Biochemist: The target is a bacterial TIR domain-containing protein: MKVFISHSHTDTKLAKKVADTLRQAGFEVWDESQLLPGENWAKSIGNALEESDAMVVLLTPSSVHSSYVNNEVGYALGTRKYKGRLIPVIAAPSEQLDREDIPWIFNLEQFQMIHVPNLEQDEEGLKKIAQALKAVA

The starting antibody Fv is: VH: EVQLVESGGGLVQPGGSLRLSCAASGFTISFYNMHWVRQAPGKGLEWVAEFERGGHGTYYADSVKGRFTISADTSKNTAYLQMNSLRAEDTAVYYCARFSVWLGPKDLRMAFDYWGQGTLVTVSS VL: DIQMTQSPSSLSASVGDRVTITCRASQSINLFLAWYQQKPGKAPKLLIYSASTLQSGVPSRFSGSRSGTDFTLTISSLQPEDFATYYCQQSNSDPFTFGQGTKVEIK

Folding the sequences together gives this model.
């Protein structure tokens, strides 16, 4: 199972920790930190979305306003192979992320949001993400 | 400017075949789920077929399954509907439609946001 | 298949009237409901998505609401260009299904 990690470019350190944890758990992972200077980024992201079978979206104050994150999640929502394999992660403390800024789609019962407000320091939270992906593999 | 233009409709006898085309401009069809929706004269709208973006799948209404085939040619930015073993009840205007799945800052669009003008298919002896 | 039942099937109204059209889903569709306007000889046009969100360029006299599986399209002050047939459509489950339509005619 290949996992696409959708995140704001300002959350790169957080995304790398998630990517490393998922790779250690045996998943193939695509993350934008794999993009090289001079590469056609739009094409590479598009190819990764087409090739991936699951998505982890990191919901942070920056990502909930990111048009790139929104477009990537829209791709997964409209593609059947992602059905049941889109994992929303609240990766910020509640005082930093307004519940009204979280897309309403994730309140539906087929989505179980993983709350990891201190994800950078929360090894158990990182394991929860991997466990959620294993349950839908 | 987003535009969808259908062509290939006409008069055909029962058991015959037609191929409909949907030429898209103002967007790239490989980023959207492309659909056919038909409307029999004086009747409502009926979903017919879907070409899922990325070529991940094709899906059909039970009334046309096994007889119709949806496809796309990304190099021509064009979707197609091959209709075989046509029946009188297939008589309709056939619309090509783009299904948008777009997550905005605080909303989600899941709807047919652009439609072609339609092409008439008449199946009659 | 999810059945979408519109009512009324037709109505007559005058310019300036408030018009209400209802659509009921046979089971939960959450907010996955769109409204389309179709004029004779023309393709459908998206008015509302997610039950209540106006598509860009649609006049504010159009509004949508939801109560459970009951959905409502309201035109607050009918204009001459609003005489058309209106369709609801669910995108919660395959296959996508439309209501039978509501024809709004001039009185």
């Amino acid at each position: 199972m290949k996992v696409f990690i959708s995140h704001s470019h300002t959350d790169t350190k957080l995304a790398k920790k998630v990517a490393d944890t998922l790779r250690q758990a045996g998943f193939e992972v695509w993350d934008e930190s794999q993009l090289l200077p001079g590469e056609n980024w739009a094409k590479s992201i598009g190819n990764a979305l087409e090739e991936s079978d699951a998505m982890v979206v990191l919901l942070t104050p920056s990502s909930v306003h990111s048009s790139y994150v929104n477009n990537e999640v829209g791709y997964a929502l409209g593609t059947r192979k992602y059905k049941g394999r889109l994992i929303p992660v609240i990766a910020a403390p509640s005082e930093q992320l307004d519940r009204e800024d979280i897309p309403w789609i994730f309140n539906l019962e087929q989505f179980q949001m993983i709350h990891v407000p201190n994800l950078e320091q929360d090894e158990e939270g990182l394991k929860k993400i991997a466990q959620a992906l294993k349950a839908v593999a | 400017e987003v535009q969808l233009v259908e062509s290939g409709g006409g008069l055909v006898q029962p058991g015959g075949s037609l191929r409909l085309s949907c030429a898209a401009s103002g967007f790239t069809i490989s980023f959207y789920n492309m659909h056919w929706v038909r409307q029999a004269p004086g009747k409502g709208l009926e979903w017919v077929a879907e070409f899922e973006r990325g070529g991940h799948g094709t899906y059909y209404a039970d009334s046309v399954k096994g007889r119709f085939t949806i496809s796309a040619d990304t190099s021509k930015n064009t979707a197609y509907l091959q209709m075989n073993s046509l029946r009188a009840e297939d008589t309709a205007v056939y619309y090509c439609a783009r299904f948008s799945v777009w997550l905005g800052p605080k909303d989600l669009r899941m709807a047919f946001d652009y439609w072609g003008q339609g092409t008439l298919v008449t199946v009659s002896s | 298949d999810i059945q979408m039942t519109q009512s009324p099937s037709s109505l007559s109204a005058s310019v300036g009237d408030r018009v209400t059209i209802t659509c009921r889903a046979s089971q939960s569709i959450n907010l996955f409901l769109a409204w389309y306007q179709q004029k004779p000889g023309k393709a459908p046009k998206l008015l509302i998505y997610s039950a209540s969100t106006l598509q860009s360029g649609v006049p504010s006299r159009f509004s949508g609401s939801r109560s459970g599986t009951d959905f409502t399209l309201t035109i607050s002050s009918l204009q001459p260009e609003d005489f058309a047939t209106y369709y609801c459509q669910q995108s919660n489950s395959d296959p996508f299904t439309f209501g039978q339509g509501t024809k709004v005619e001039i009185k």

How does it sit?

Structural biologist: All structures and outcomes here are computed, not measured. Numbering is sequential along each chain. VH E50, VH E52 and VL D94 form salt bridges with target loop residue R80. CDR-H3 lies across target helices, and CDR-L1 meets target W104, I105 and L108.

Biochemist: What does VH P105→R/VL S50→T do?

Structural biologist: The CDR-H3 proline grazes target V64, N70 and D101; the CDR-L2 serine brushes target W104. The variant ranks far lower, with no reliable pose. Arginine may be too bulky here.

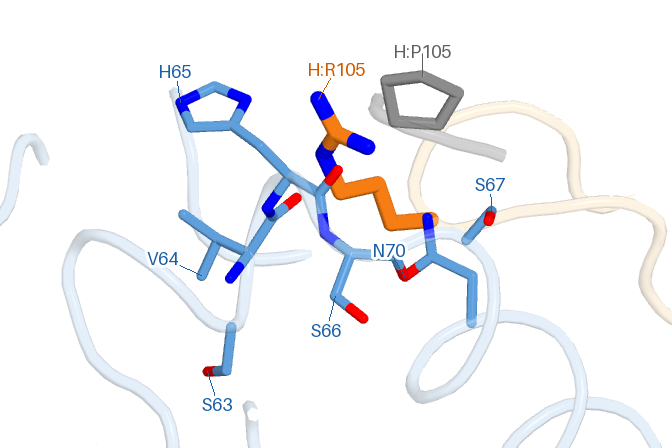
VH P105→R overlaid on the earlier pose near target V64 and N70, with the old side chain gray, the new orange and target residues blue. Here and below, any dashes link polar atoms that lie close in one sampled model; a bond that most other predictions lack is treated as absent in the text.

Biochemist: And VH L108→S/VL D94→E?

Structural biologist: The leucine rests against target L77, W104 and I105; the aspartate pairs with target R80. Binding is predicted to weaken sharply, and placement becomes uncertain. Serine probably leaves that hydrophobic patch uncovered, though the longer acid could also hurt.

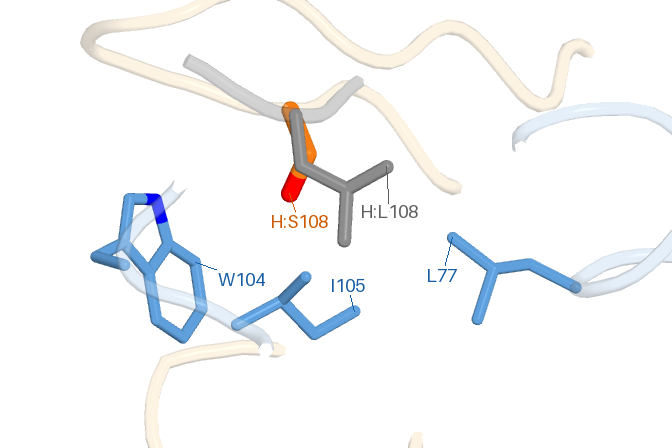
VH L108→S beside target L77, W104 and I105.

Biochemist: What about VH P105→L/K106→N?

Structural biologist: The proline's contacts are light, as are the lysine's with target E100, D101 and W104. This comes out far behind in the prediction, without a dependable pose. Leucine may crowd the loop, while asparagine gives up a positive charge near target acids.

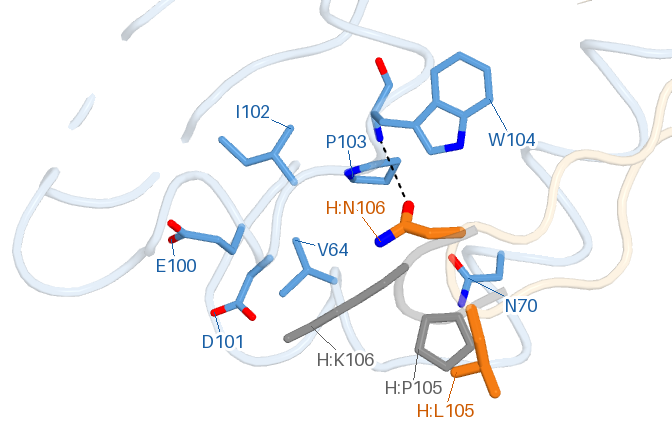
VH P105→L/K106→N near target V64, N70, D101 and W104.

Biochemist: Suppose we take VH Y59→W/L103→S?

Structural biologist: The tyrosine lies against target R80, the leucine against target N70, V73 and P103. The variant ranks much lower and has no convincing placement. Lost nonpolar packing or an oversized ring could explain it.

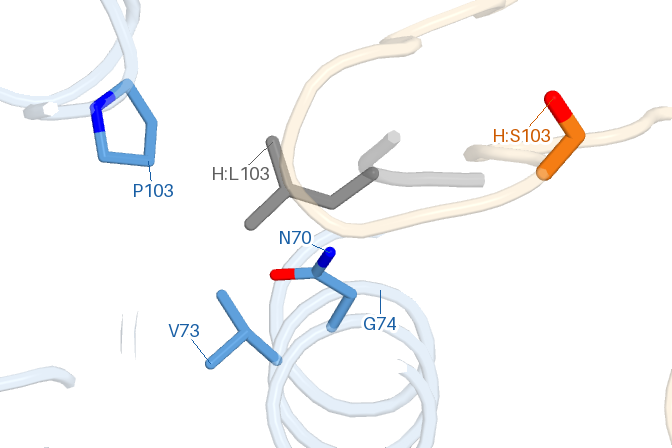
VH L103→S overlaid on the earlier pose by target N70, V73 and P103.

Biochemist: How does VH E52→L/V101→L fare?

Structural biologist: Besides its salt bridge, the glutamate hydrogen-bonds to target R80's backbone and touches target T79. The valine sits on target G74, L77 and G78. Predicted binding weakens greatly, leaving the pose unresolved. Leucine cannot replace the glutamate's polar bonds and may overfill the valine's space.

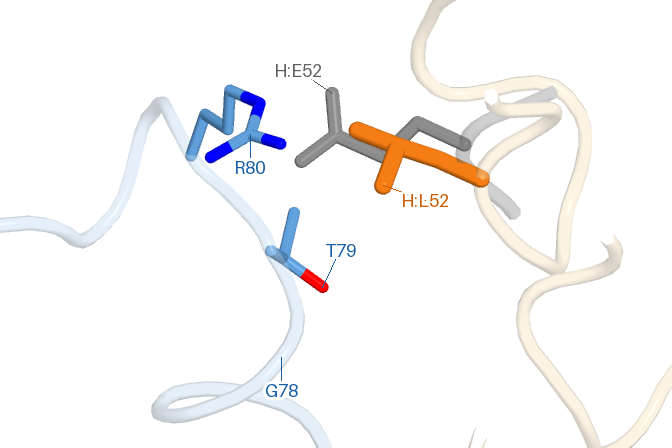
VH E52→L beside target T79 and R80.

Biochemist: And VH N33→H/VL L31→F?

Structural biologist: The asparagine hydrogen-bonds to target G78's backbone, and the leucine touches target W104. The pair ranks far lower, with no trustworthy pose. Histidine may miss that bond's geometry, though phenylalanine could share responsibility.

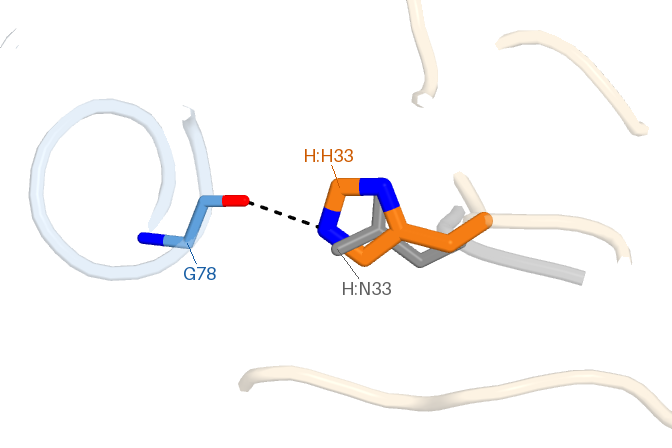
VH N33→H next to target G78.

Biochemist: What happens with VH P105→G/VL N92→E?

Structural biologist: The proline skims target V64, N70 and D101; the CDR-L3 asparagine makes no lasting contact. This is predicted to strengthen binding and becomes the working design. Glycine also grazes target P103, while the glutamate stays clear. Given arginine and leucine earlier, a small, flexible residue may help CDR-H3 settle, but neither change is isolated.

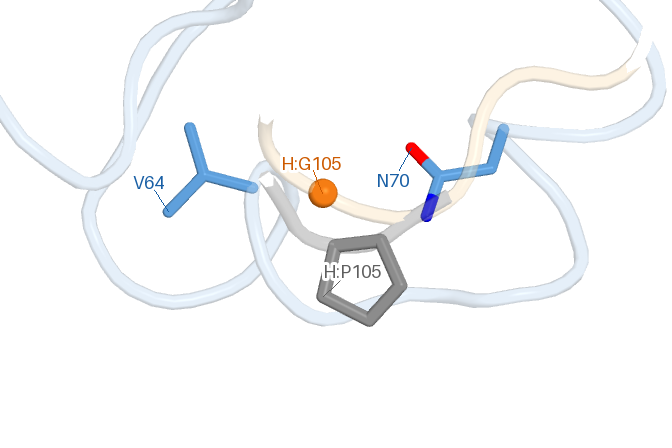
VH P105→G near target V64 and N70.

Biochemist: From there, VH G54→Y/K106→W?

Structural biologist: The glycine brushes target E50 and Y75; the lysine brushes target E100 and I102 through W104. The variant ranks lower. Tyrosine meets target Y75, and tryptophan nestles among target residues including V64, V73 and F106. But the pose shifts, breaking VH N33's backbone bond and VH E52's salt bridge, which probably outweighs the new packing.

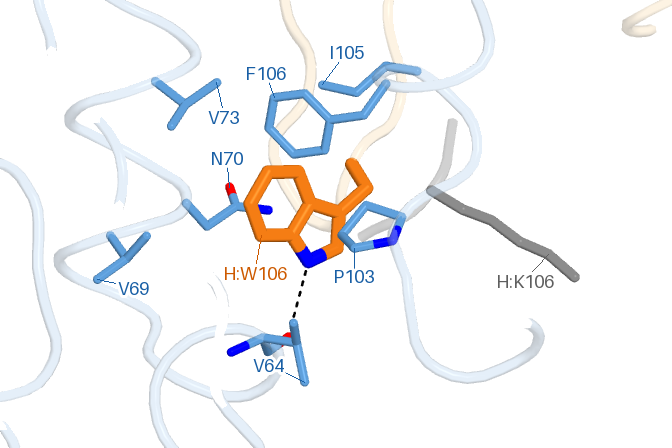
VH K106→W among target V64, V73 and F106, with the old binder overlaid on the new pose.

Biochemist: What about VH R53→F/VL L31→F?

Structural biologist: The arginine lies against target Y75 and G78, the leucine against target W104. This comes out behind in the prediction. VL F31 keeps its contact, but VH F53 hardly reaches target Y75, and VH H56 leaves target T79 and K81 while bonding to target E50. CDR-H2 may sit less well without arginine.

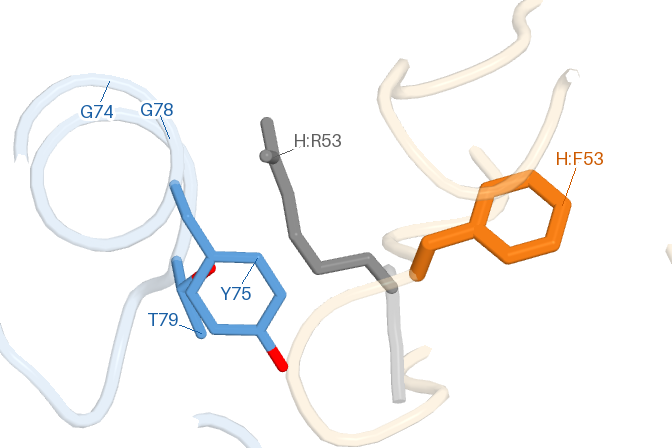
VH R53→F near target Y75 and G78.

Biochemist: And VH R109→L/VL L31→K?

Structural biologist: The CDR-H3 arginine has no stable target contact; the leucine touches target W104. The variant ranks higher, so both changes carry forward. VH L109 stays off the target, lysine still lies against target W104, and VH D107 gains a hydrogen bond to that tryptophan. That bond may help, but which change enables it is unclear.

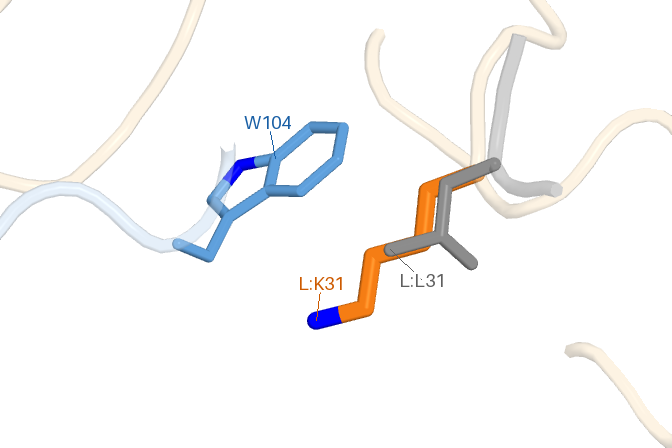
VL L31→K against target W104.

Biochemist: How about VH W102→N/G104→L?

Structural biologist: The tryptophan hydrogen-bonds to target N71, and the glycine grazes target N70. The pair comes out ahead in the prediction and joins the working design. Asparagine only brushes target G74, and leucine makes no steady contact, so neither explains the gain directly. VH K106 now rests on target I102, suggesting a better-seated loop.

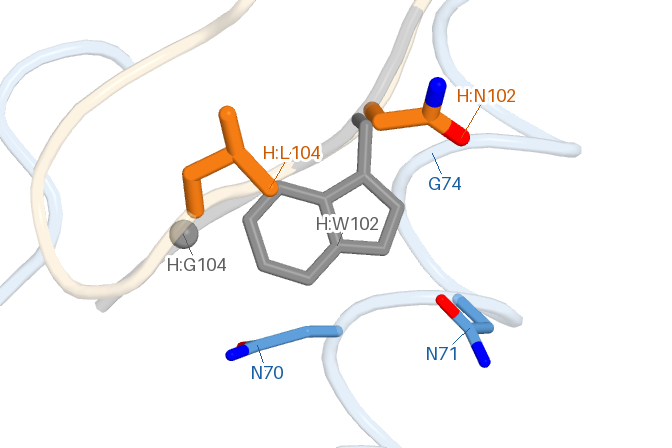
VH W102→N/G104→L near target N70, N71 and G74.

Biochemist: What does VH R53→F/VL S50→F give?

Structural biologist: Here the arginine contacts target Y75, and the serine skims target W104. Binding is predicted to weaken greatly, with no credible pose. Losing arginine may again matter, perhaps compounded by a rigid ring at VL 50.

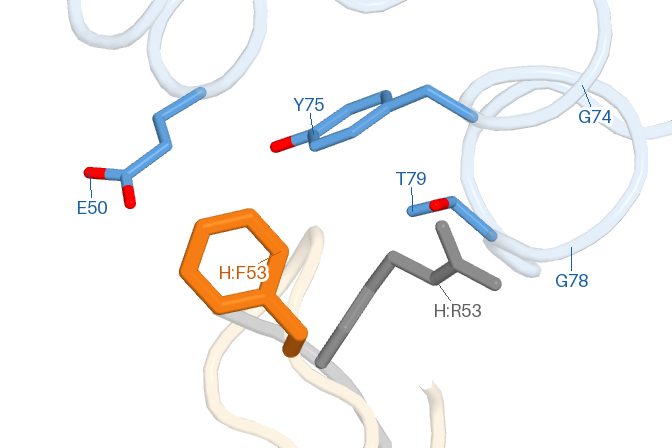
VH R53→F beside target Y75 and G78.

Biochemist: And VH R53→G/V101→G?

Structural biologist: The arginine leans on target Y75, the valine on target L77 and G78. The variant ranks far lower and cannot be placed reliably. Glycines presumably remove that packing and loosen both loops.

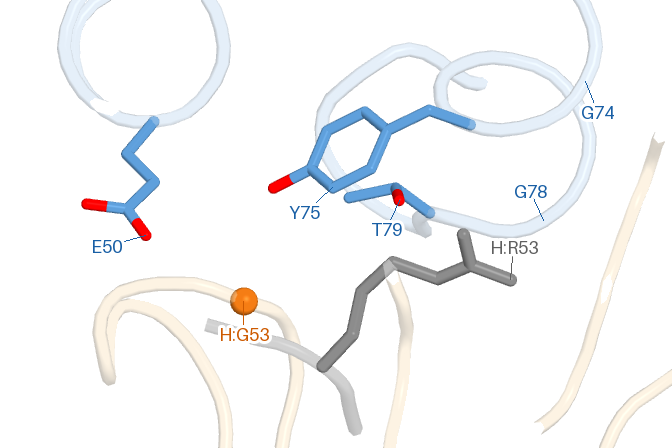
VH R53→G near target Y75 and G78.

Biochemist: What of VH E50→Y/V101→Q?

Structural biologist: The glutamate pairs with target R80; the valine covers target L77 and G78. This comes out far behind in the prediction. Tyrosine hydrogen-bonds to target R80 and glutamine to target L77's backbone, but VH E52 loses its salt bridge too. Neutral hydrogen bonds seem poor substitutes for those charge pairs.

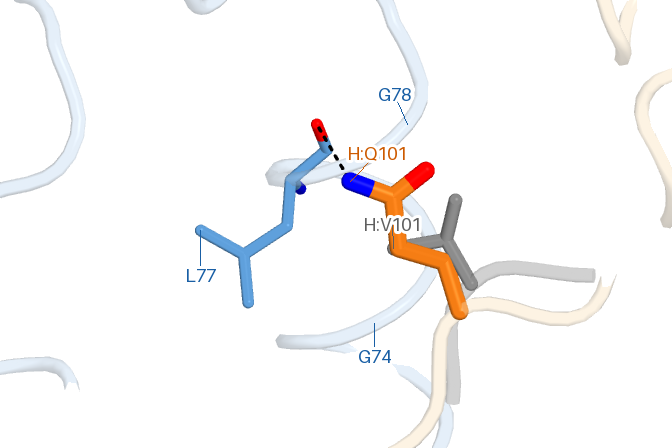
VH V101→Q by target L77 and G78.

Biochemist: Then VH E52→P/VL S50→N?

Structural biologist: The glutamate grips target R80's side chain and backbone and touches target T79; the serine grazes target W104. Predicted binding weakens sharply. Proline merely rests on target R80, and VH H56 loses its packing, although asparagine reaches target W104. As with leucine, the glutamate's polar bonds are probably missed.

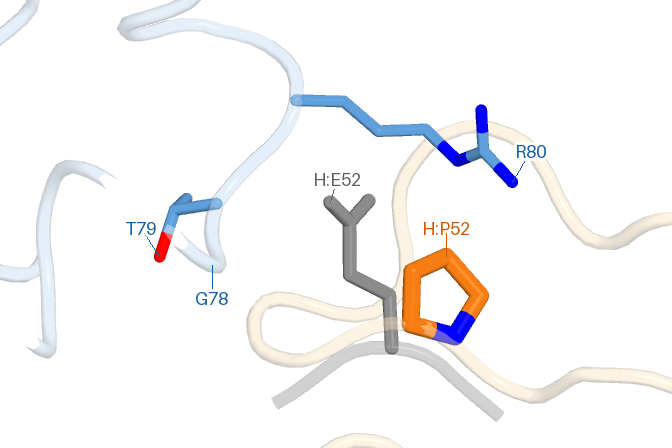
VH E52→P beside target T79 and R80.

Biochemist: And VL N30→I/S50→M?

Structural biologist: The asparagine touches target L108, and the serine brushes target W104. The variant ranks about level, so the working design stays. Isoleucine keeps the contact and methionine settles against target W104, but VH L108 and VL F32 lose their packing there. Gains and losses may cancel.

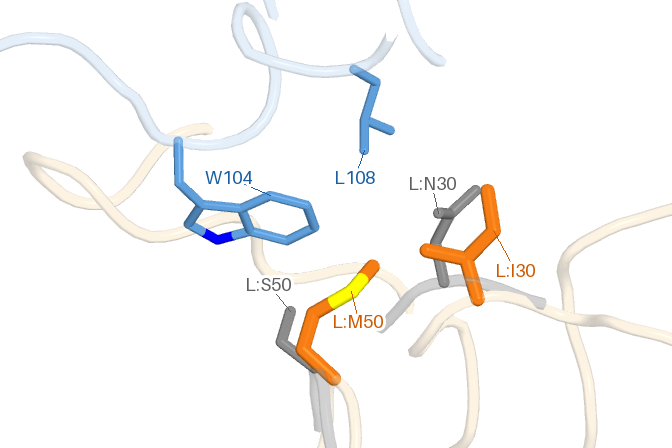
VL N30→I/S50→M near target W104 and L108.

Biochemist: Which design is best overall?

Structural biologist: The one carrying VH W102→N/G104→L/P105→G/R109→L and VL L31→K/N92→E. It ranks far higher than the start, with a confidently modelled interface: VH: EVQLVESGGGLVQPGGSLRLSCAASGFTISFYNMHWVRQAPGKGLEWVAEFERGGHGTYYADSVKGRFTISADTSKNTAYLQMNSLRAEDTAVYYCARFSVNLLGKDLLMAFDYWGQGTLVTVSS VL: DIQMTQSPSSLSASVGDRVTITCRASQSINKFLAWYQQKPGKAPKLLIYSASTLQSGVPSRFSGSRSGTDFTLTISSLQPEDFATYYCQQSESDPFTFGQGTKVEIK

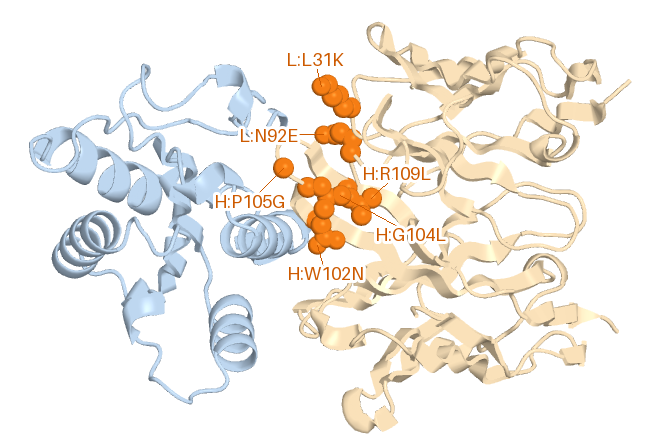
The final complex, target pale blue and binder pale orange, with changed side chains as orange spheres.

Biochemist: So what does this target want from a binder?

Structural biologist: Every change is paired, so individual roles are inferred. Around target R80, the predictions favor acids at VH E50, VH E52 and VL D94, with VH Y59 alongside. Next door, VH N33 bonds to target G78's backbone, and VH R53 and H56 engage target Y75.

They also favor compact VH V101 against target L77 and G78, and hydrophobic VH L103, VH L108 and VL F32 over target V73, P103, W104 and I105. Glycine at VH 105 and lysine at VL 31 accompany gains, while VH K106 and D107 supply hydrogen bonds around target E100 and W104.

They disfavor neutralizing the acids, shrinking those leucines, replacing VH R53 or V101, adding bulk at VH 105, and gaining packing at the cost of the bonds to target G78 and R80.